# Substitutions in a nanobody against 7-cyano-7-deazaguanine synthase

The target is 7-cyano-7-deazaguanine synthase from *Caldicellulosiruptor saccharolyticus*.

Target sequence: MRAVVVLSGGMDSTTLLYDVKNQGYETYTISFLYGQKHSKELEFAKKTCELLKVPHKIVDISFFADLAPSALTKSSWSVPEGYYTDESMKQTVVPNRNMVFLSLATSYAISLKAQKLFYGAHAGDHPIYPDCRKEFVEAMKRSILLCDYQIVELEAPYVDLKKEDILKIGLKLGVDYSLTWSCYKGGEKACGRCGTCTERIEAFRKIGVKDPIEYEIEIDWDQKT

Starting nanobody, numbered sequentially along the chain: QWQLVESGGGLVQAGGSLRLSCTASGFAIRYGMMGWYRQTAGNEREWVAFILTNGSTLYADSVKGRFTISRDNAKNTVYLQMNSLKPEDTAVYYCATGLIIDTTPGPGDDYWGQGTPVTVSS

The two are predicted to dock like this:
Amino acid sequence: MRAVVVLSGGMDSTTLLYDVKNQGYETYTISFLYGQKHSKELEFAKKTCELLKVPHKIVDISFFADLAPSALTKSSWSVPEGYYTDESMKQTVVPNRNMVFLSLATSYAISLKAQKLFYGAHAGDHPIYPDCRKEFVEAMKRSILLCDYQIVELEAPYVDLKKEDILKIGLKLGVDYSLTWSCYKGGEKACGRCGTCTERIEAFRKIGVKDPIEYEIEIDWDQKT
Amino acid sequence: QWQLVESGGGLVQAGGSLRLSCTASGFAIRYGMMGWYRQTAGNEREWVAFILTNGSTLYADSVKGRFTISRDNAKNTVYLQMNSLKPEDTAVYYCATGLIIDTTPGPGDDYWGQGTPVTVSS
Repeated sequence: MRAVVVLSGGMDSTTLLYDVKNQGYETYTISFLYGQKHSKELEFAKKTCELLKVPHKIVDISFFADLAPSALTKSSWSVPEGYYTDESMKQTVVPNRNMVFLSLATSYAISLKAQKLFYGAHAGDHPIYPDCRKEFVEAMKRSILLCDYQIVELEAPYVDLKKEDILKIGLKLGVDYSLTWSCYKGGEKACGRCGTCTERIEAFRKIGVKDPIEYEIEIDWDQKT
Repeated sequence: QWQLVESGGGLVQAGGSLRLSCTASGFAIRYGMMGWYRQTAGNEREWVAFILTNGSTLYADSVKGRFTISRDNAKNTVYLQMNSLKPEDTAVYYCATGLIIDTTPGPGDDYWGQGTPVTVSS
């Protein structure tokens, strides 16, 4: 059986890639350049695919930044830092991003005669990102089933999981988290201050494992929250 | 007609430098990703370096720190500056463009020229 995984190079999609491959799928990956300010996630997505010997495509839809600006894509906007309010977190929403990704990935899955399409939505994204919610997943699953004579089933196996749950799965699967990137900023080290860094740090703390990537700030890995 | 023309290859001693050029005609390079693949005899084509539409660059680990990709949109040309060359860099270098990069072997949107051979002697 063939599957396509939408691969960002972050923790969740990388864990999902290992998970899908461990289930025995002939696995293909697709990543998107959608106007993000840096290429760190794409670089790590590529490295993971080289390690796992899975096909990997990068698709350039960078015109998306002109159509749907956000703090993550617009160069004149700053990336919010710290524990975010609802309002500051809304600045990181890239409008309709996941529907665009899934639509293009469906076309790729159909062309491969693949049976499954996977993406890494999870519970922590739900309050902030509407296109990561379970109801969005269910609607997209129905739409994708109608696209072609080739039946492609959308799967979001982490949609109800928290970051620490996904990390537990990945540790069991032997995921190399040093080949993942979460920071919205593209420095040599992860900033440790943006929302996705904070979420990642908290997940590693809760599990009691030190994150293998380097941070610009000192992190007390023994601190429990 | 769309065309990519590679140039700048040749014979160079280990530790030396070369600058490859790829000039596009029939289309504007600023609308796509531009880059380089290389191929040695009997091996699969491997990607080397790409410049993305946002100006970000991606490099293969084997060349990172030694090679620099750049582009000049006004001249419709992409460059690969190759420093500290090693015998294992010996290959035919191919320019590529498109909205899709295959970072592993496989089919994709390819505009391949004849390539420019590079030989690095020890």

All structures and binding outcomes here are computed predictions, not measurements.

## M to R at position 33, L to Y at 52, P to G at 105

This variant is predicted to bind far worse than the starting design. Originally, binder M33 rests against target I58 and D60, binder L52 meets target L33, and binder P105 makes no lasting contact. The variant cannot be placed reliably, and no single substitution can be blamed.

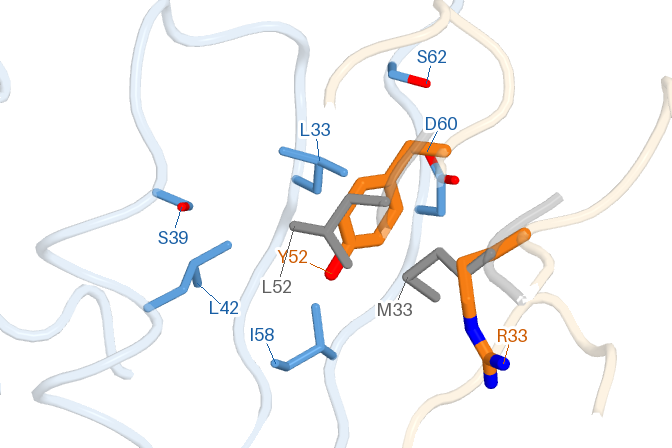
L to Y at position 52 and M to R at 33 near target L33, I58 and D60, with old side chains gray, new ones orange and target residues blue. Each close-up shows one of several predicted models, with close polar atoms joined by dashes; only those that persist from model to model count as bonds in the text.

## M to L at position 33, T to S at 53, I to L at 101

The binder bearing these substitutions is expected to engage far less tightly than the starting design. Besides M33, they alter binder T53, which hydrogen-bonds to target D60 and S62, and binder I101, which lies against target I58 and pairs with its backbone. No dependable structure shows which change matters.

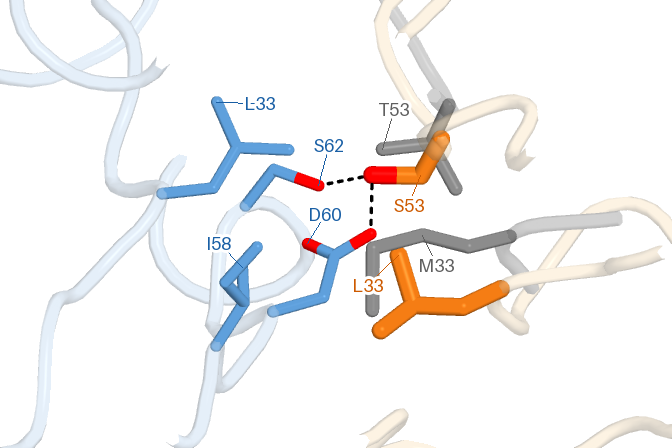
T to S at position 53 and M to L at 33 near target I58, D60 and S62.

## I to L at position 100

Against the starting design, this variant's predicted binding is far worse. Binder I100, in CDR3, contacts K57 and V59 on a target strand. Leucine is equally large but branches farther from the backbone, so shape may be responsible, although no reliable pose confirms this.

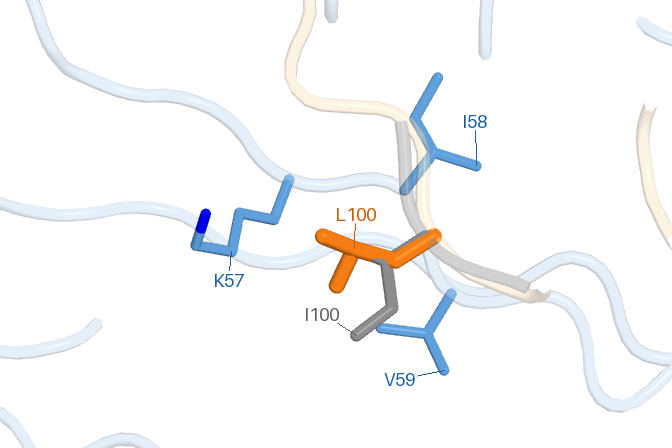
I to L at position 100 near target K57 and V59.

## M to L at position 33, L to F at 52, I to F at 101

This combination gives a far weaker predicted binder than the starting design. The original side chains cover the hydrophobic target residues L33 and I58. Two aromatic rings might crowd that patch, but the placement is uncertain and their effect is inseparable from the change at binder position 33.

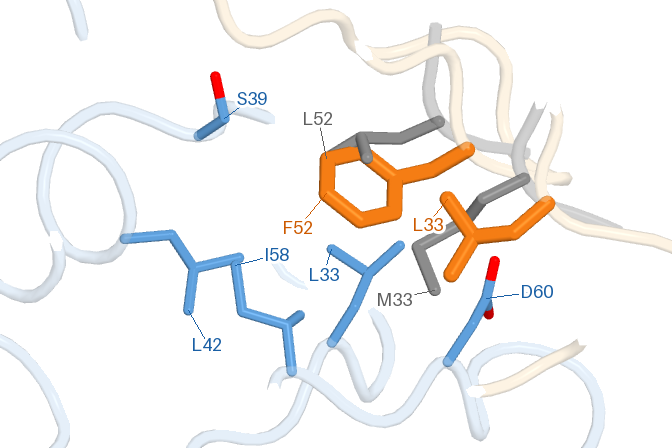
L to F at position 52 and M to L at 33 near target L33 and I58.

## T to S at position 53

Owing to this substitution, the modelled complex strengthens, and the variant becomes the best design so far. Binder S53, in CDR2, keeps the hydrogen bonds to target D60 and S62 but no longer presses against D60. The hydroxyl appears to be the useful part, and may settle more easily without threonine's methyl group.

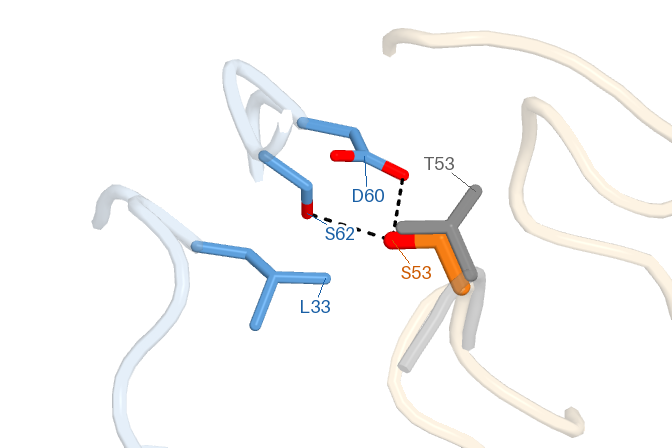
T to S at position 53 near target D60 and S62.

## S to R at position 56

This variant is predicted to bind far worse than the best design so far. Binder S56, in CDR2, only grazes target loop residues H38 and S39. A long, charged arginine may not fit there, though the variant yields no trustworthy structure.

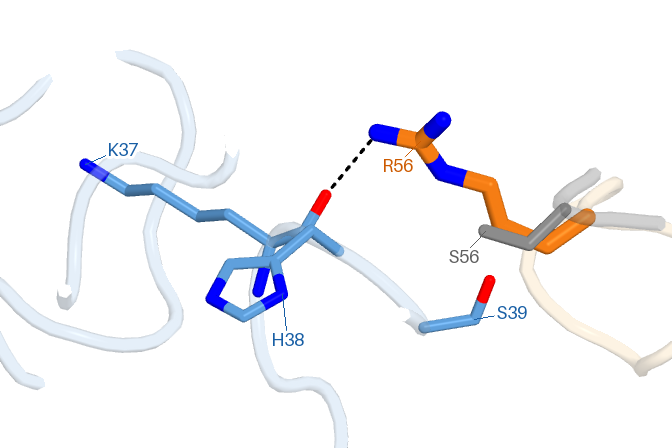
S to R at position 56 near target K37, H38 and S39.

## L to Y at position 99

The binder bearing this tyrosine is expected to engage less tightly than the best design so far. Both the old and new CDR3 residues lean on target D60 and share a backbone hydrogen bond with it, so the contacts do not explain the loss.

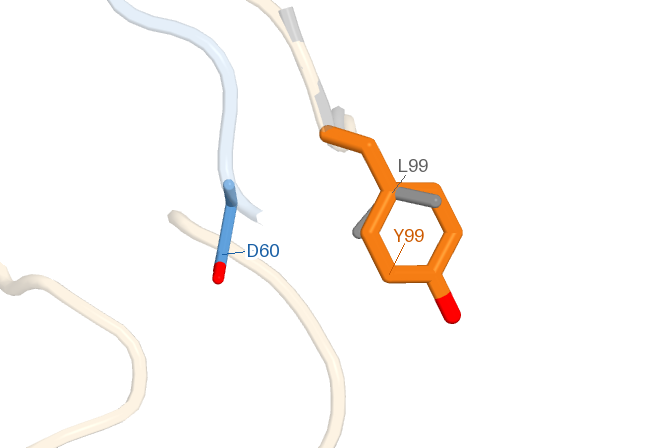
L to Y at position 99 near target D60.

## L to Y at position 99, I to A at 100, I to V at 101

Against the best design so far, predicted binding is better, and all three substitutions are carried forward alongside S53. Binder Y99 and V101 keep their backbone hydrogen bonds to target D60 and I58, respectively, while giving up close packing there. Binder A100 still meets target K57 but loses V59.

Because the tyrosine alone is unfavorable, the gain presumably depends on one or both smaller neighbors. Less bulk may let the paired backbones sit together more comfortably.

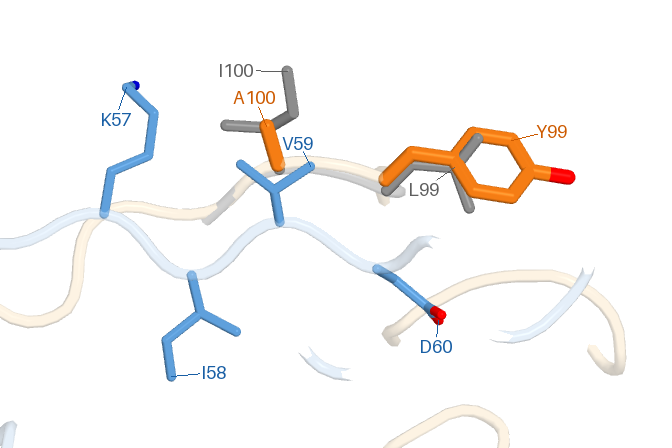
L to Y at position 99 and I to A at 100 along target K57 through D60.

## G to K at position 32

This substitution gives a far weaker predicted binder than the best design so far. Glycine and lysine at this CDR1 position both merely brush target D60, with no salt bridge forming, while binder A100 gains contact with target V59. These contacts leave the loss unexplained; the loop may need glycine's flexibility.

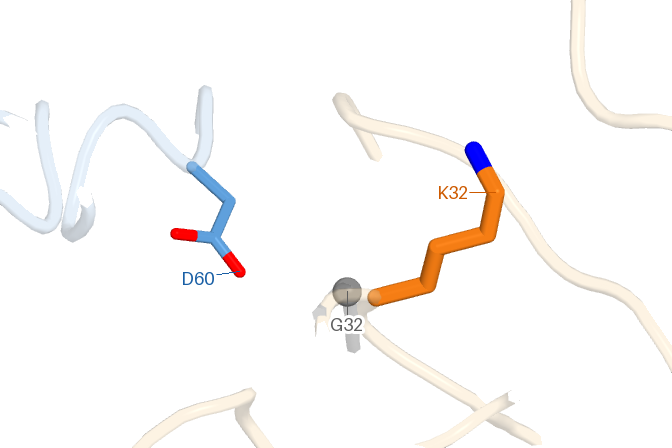
G to K at position 32 near target D60.

## M to L at position 33, L to Y at 52, V to L at 101

With these substitutions, the modelled complex weakens greatly. Binder L33 scarcely reaches target I58 and D60, which methionine covers. Binder Y52 extends to both while retaining target L33, and binder L101 keeps the backbone bond to I58.

Binder F50, S53 and N54 also gain contacts with target I58, D60 and S62, respectively. Additional contacts evidently need not mean a better fit.

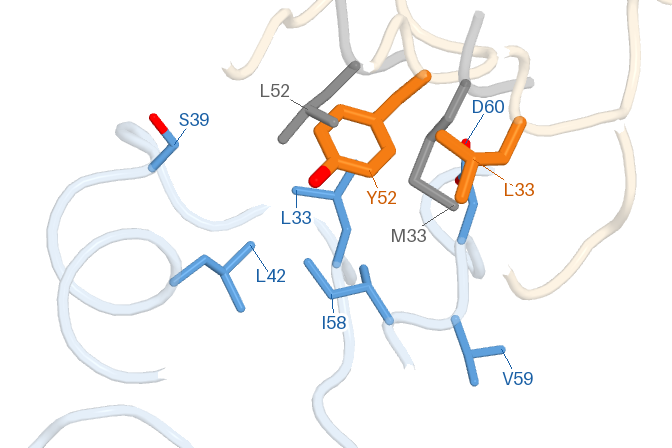
L to Y at position 52 and M to L at 33 near target L33, I58 and D60.

## A to V at position 100

This variant is predicted to bind about as well as the best design so far, so alanine stays. Valine adds target V59 to the existing K57 contact, and binder Y99 settles against target D60. The extra packing seems to offer little net benefit.

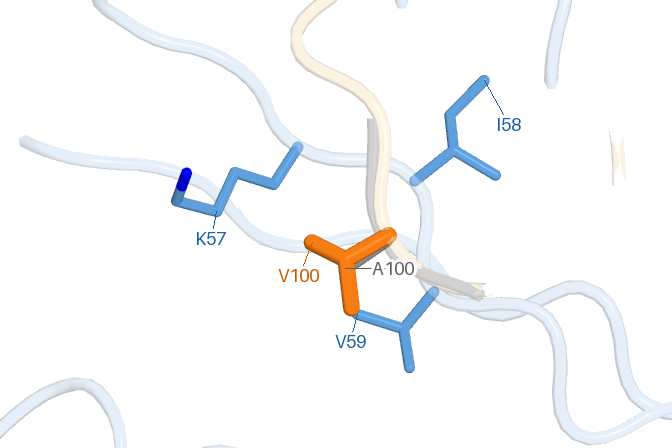
A to V at position 100 near target K57 and V59.

## S to I at position 53, S to N at 56, T to Y at 103

The binder bearing these substitutions is expected to engage far less tightly than the best design so far. Isoleucine removes the hydroxyl suited to target D60 and S62, whereas binder S56 only skims target K37 through S39. Binder T103 nestles against target K46 and I58 and hydrogen-bonds to H56, both between backbones and through a side chain. Tyrosine may be too large there, but without a reliable pose the causes remain unresolved.

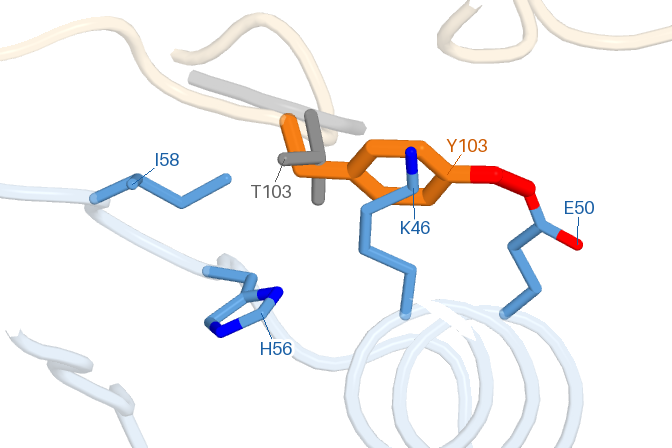
T to Y at position 103 near target K46, H56 and I58.

## A to T at position 28, Y to F at 99, T to A at 103

Against the best design so far, predicted binding is far worse. Binder A28 has no stable target contact, and Y99 bonds to target D60 through its backbone, as phenylalanine also could. Losing the T103 side chain beside target H56 is therefore a plausible cause, although it is not isolated and the variant's placement is uncertain.

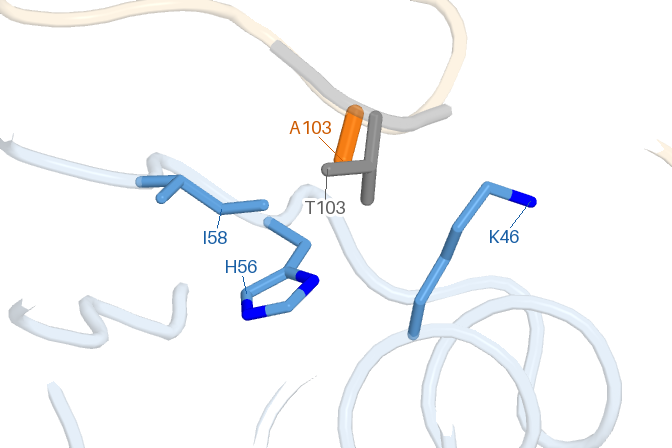
T to A at position 103 near target K46, H56 and I58.

## N to H at position 54, L to H at 58, A to F at 100

This combination gives a far weaker predicted binder than the best design so far. Beforehand, binder N54 hydrogen-bonds to the backbone of target Q36, while binder L58 and A100 touch target E43 and K57, respectively. Any of the new rings could disrupt that fit, and no dependable structure distinguishes among them.

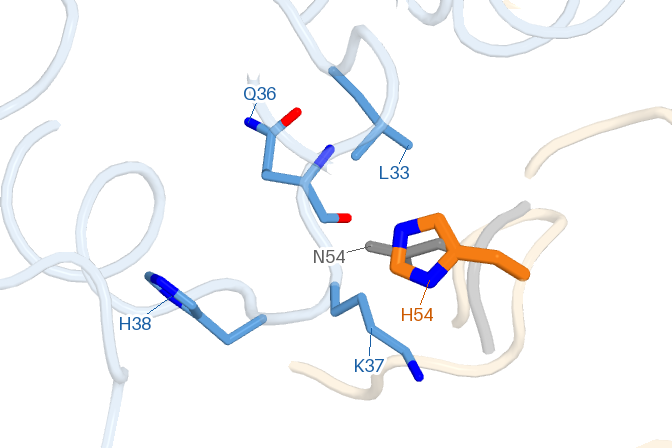
N to H at position 54 near target Q36, with the variant laid onto the earlier design's pose.

## M to L at position 33

Owing to this substitution alone, the modelled complex weakens greatly. The CDR1 leucine retains target D60 but loses I58. New contacts from binder S53, N54 and A100 to target D60, L33 and V59, respectively, do not compensate. Methionine's longer, unbranched chain probably reaches where leucine cannot, and its loss may also contribute to the earlier results involving this position.

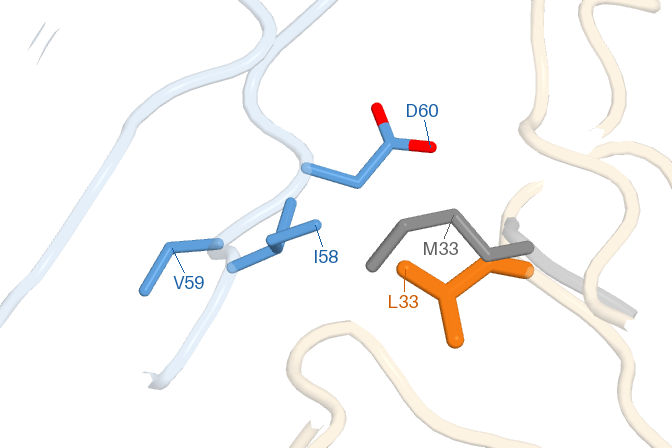
M to L at position 33 near target I58 and D60.

## The final design and what the target favors

The best design overall carries T to S at position 53, L to Y at 99, I to A at 100 and I to V at 101. It is predicted to bind far better than the starting nanobody, with a confidently modelled interface.

Final sequence: QWQLVESGGGLVQAGGSLRLSCTASGFAIRYGMMGWYRQTAGNEREWVAFILSNGSTLYADSVKGRFTISRDNAKNTVYLQMNSLKPEDTAVYYCATGYAVDTTPGPGDDYWGQGTPVTVSS

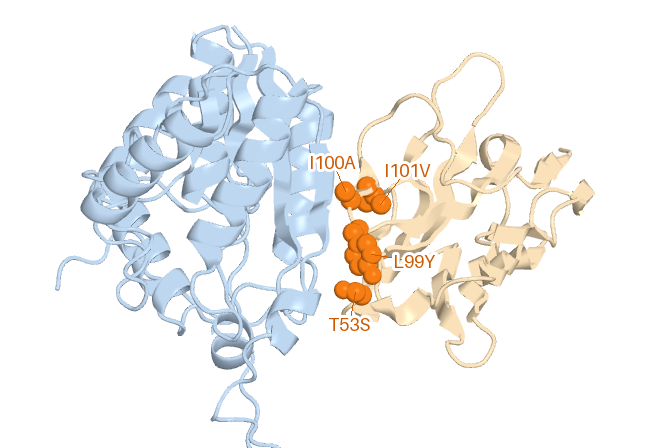
The final complex, with the target pale blue, the binder pale orange and side chains that differ from the start as orange spheres.

The predictions favor a CDR3 that pairs with the target strand from H56 to D60 through the backbones of binder positions 99, 101 and 103. Compact side chains suit its middle: alanine or valine at 100, valine at 101 and threonine at 103. Tyrosine at 99 is supported only alongside smaller neighbors. Binder D102 adds a salt bridge to target K57, and binder T104 bonds to the backbone of target H56.

Around this pairing, the models favor methionine at binder position 33 to reach target I58, and serine at 53 to bond with target D60 and S62. They retain binder L52 against target L33, N54 at target Q36, and the framework contacts of W47 with target K46 and of L58 and K64 with target E43.

The clearest changes to avoid, each predicted to be costly alone, are leucine at binder position 33 or 100, lysine at 32 and arginine at 56. Aromatic rings at 52, 100, 101 and 103 also fare poorly, though they appear only in combinations.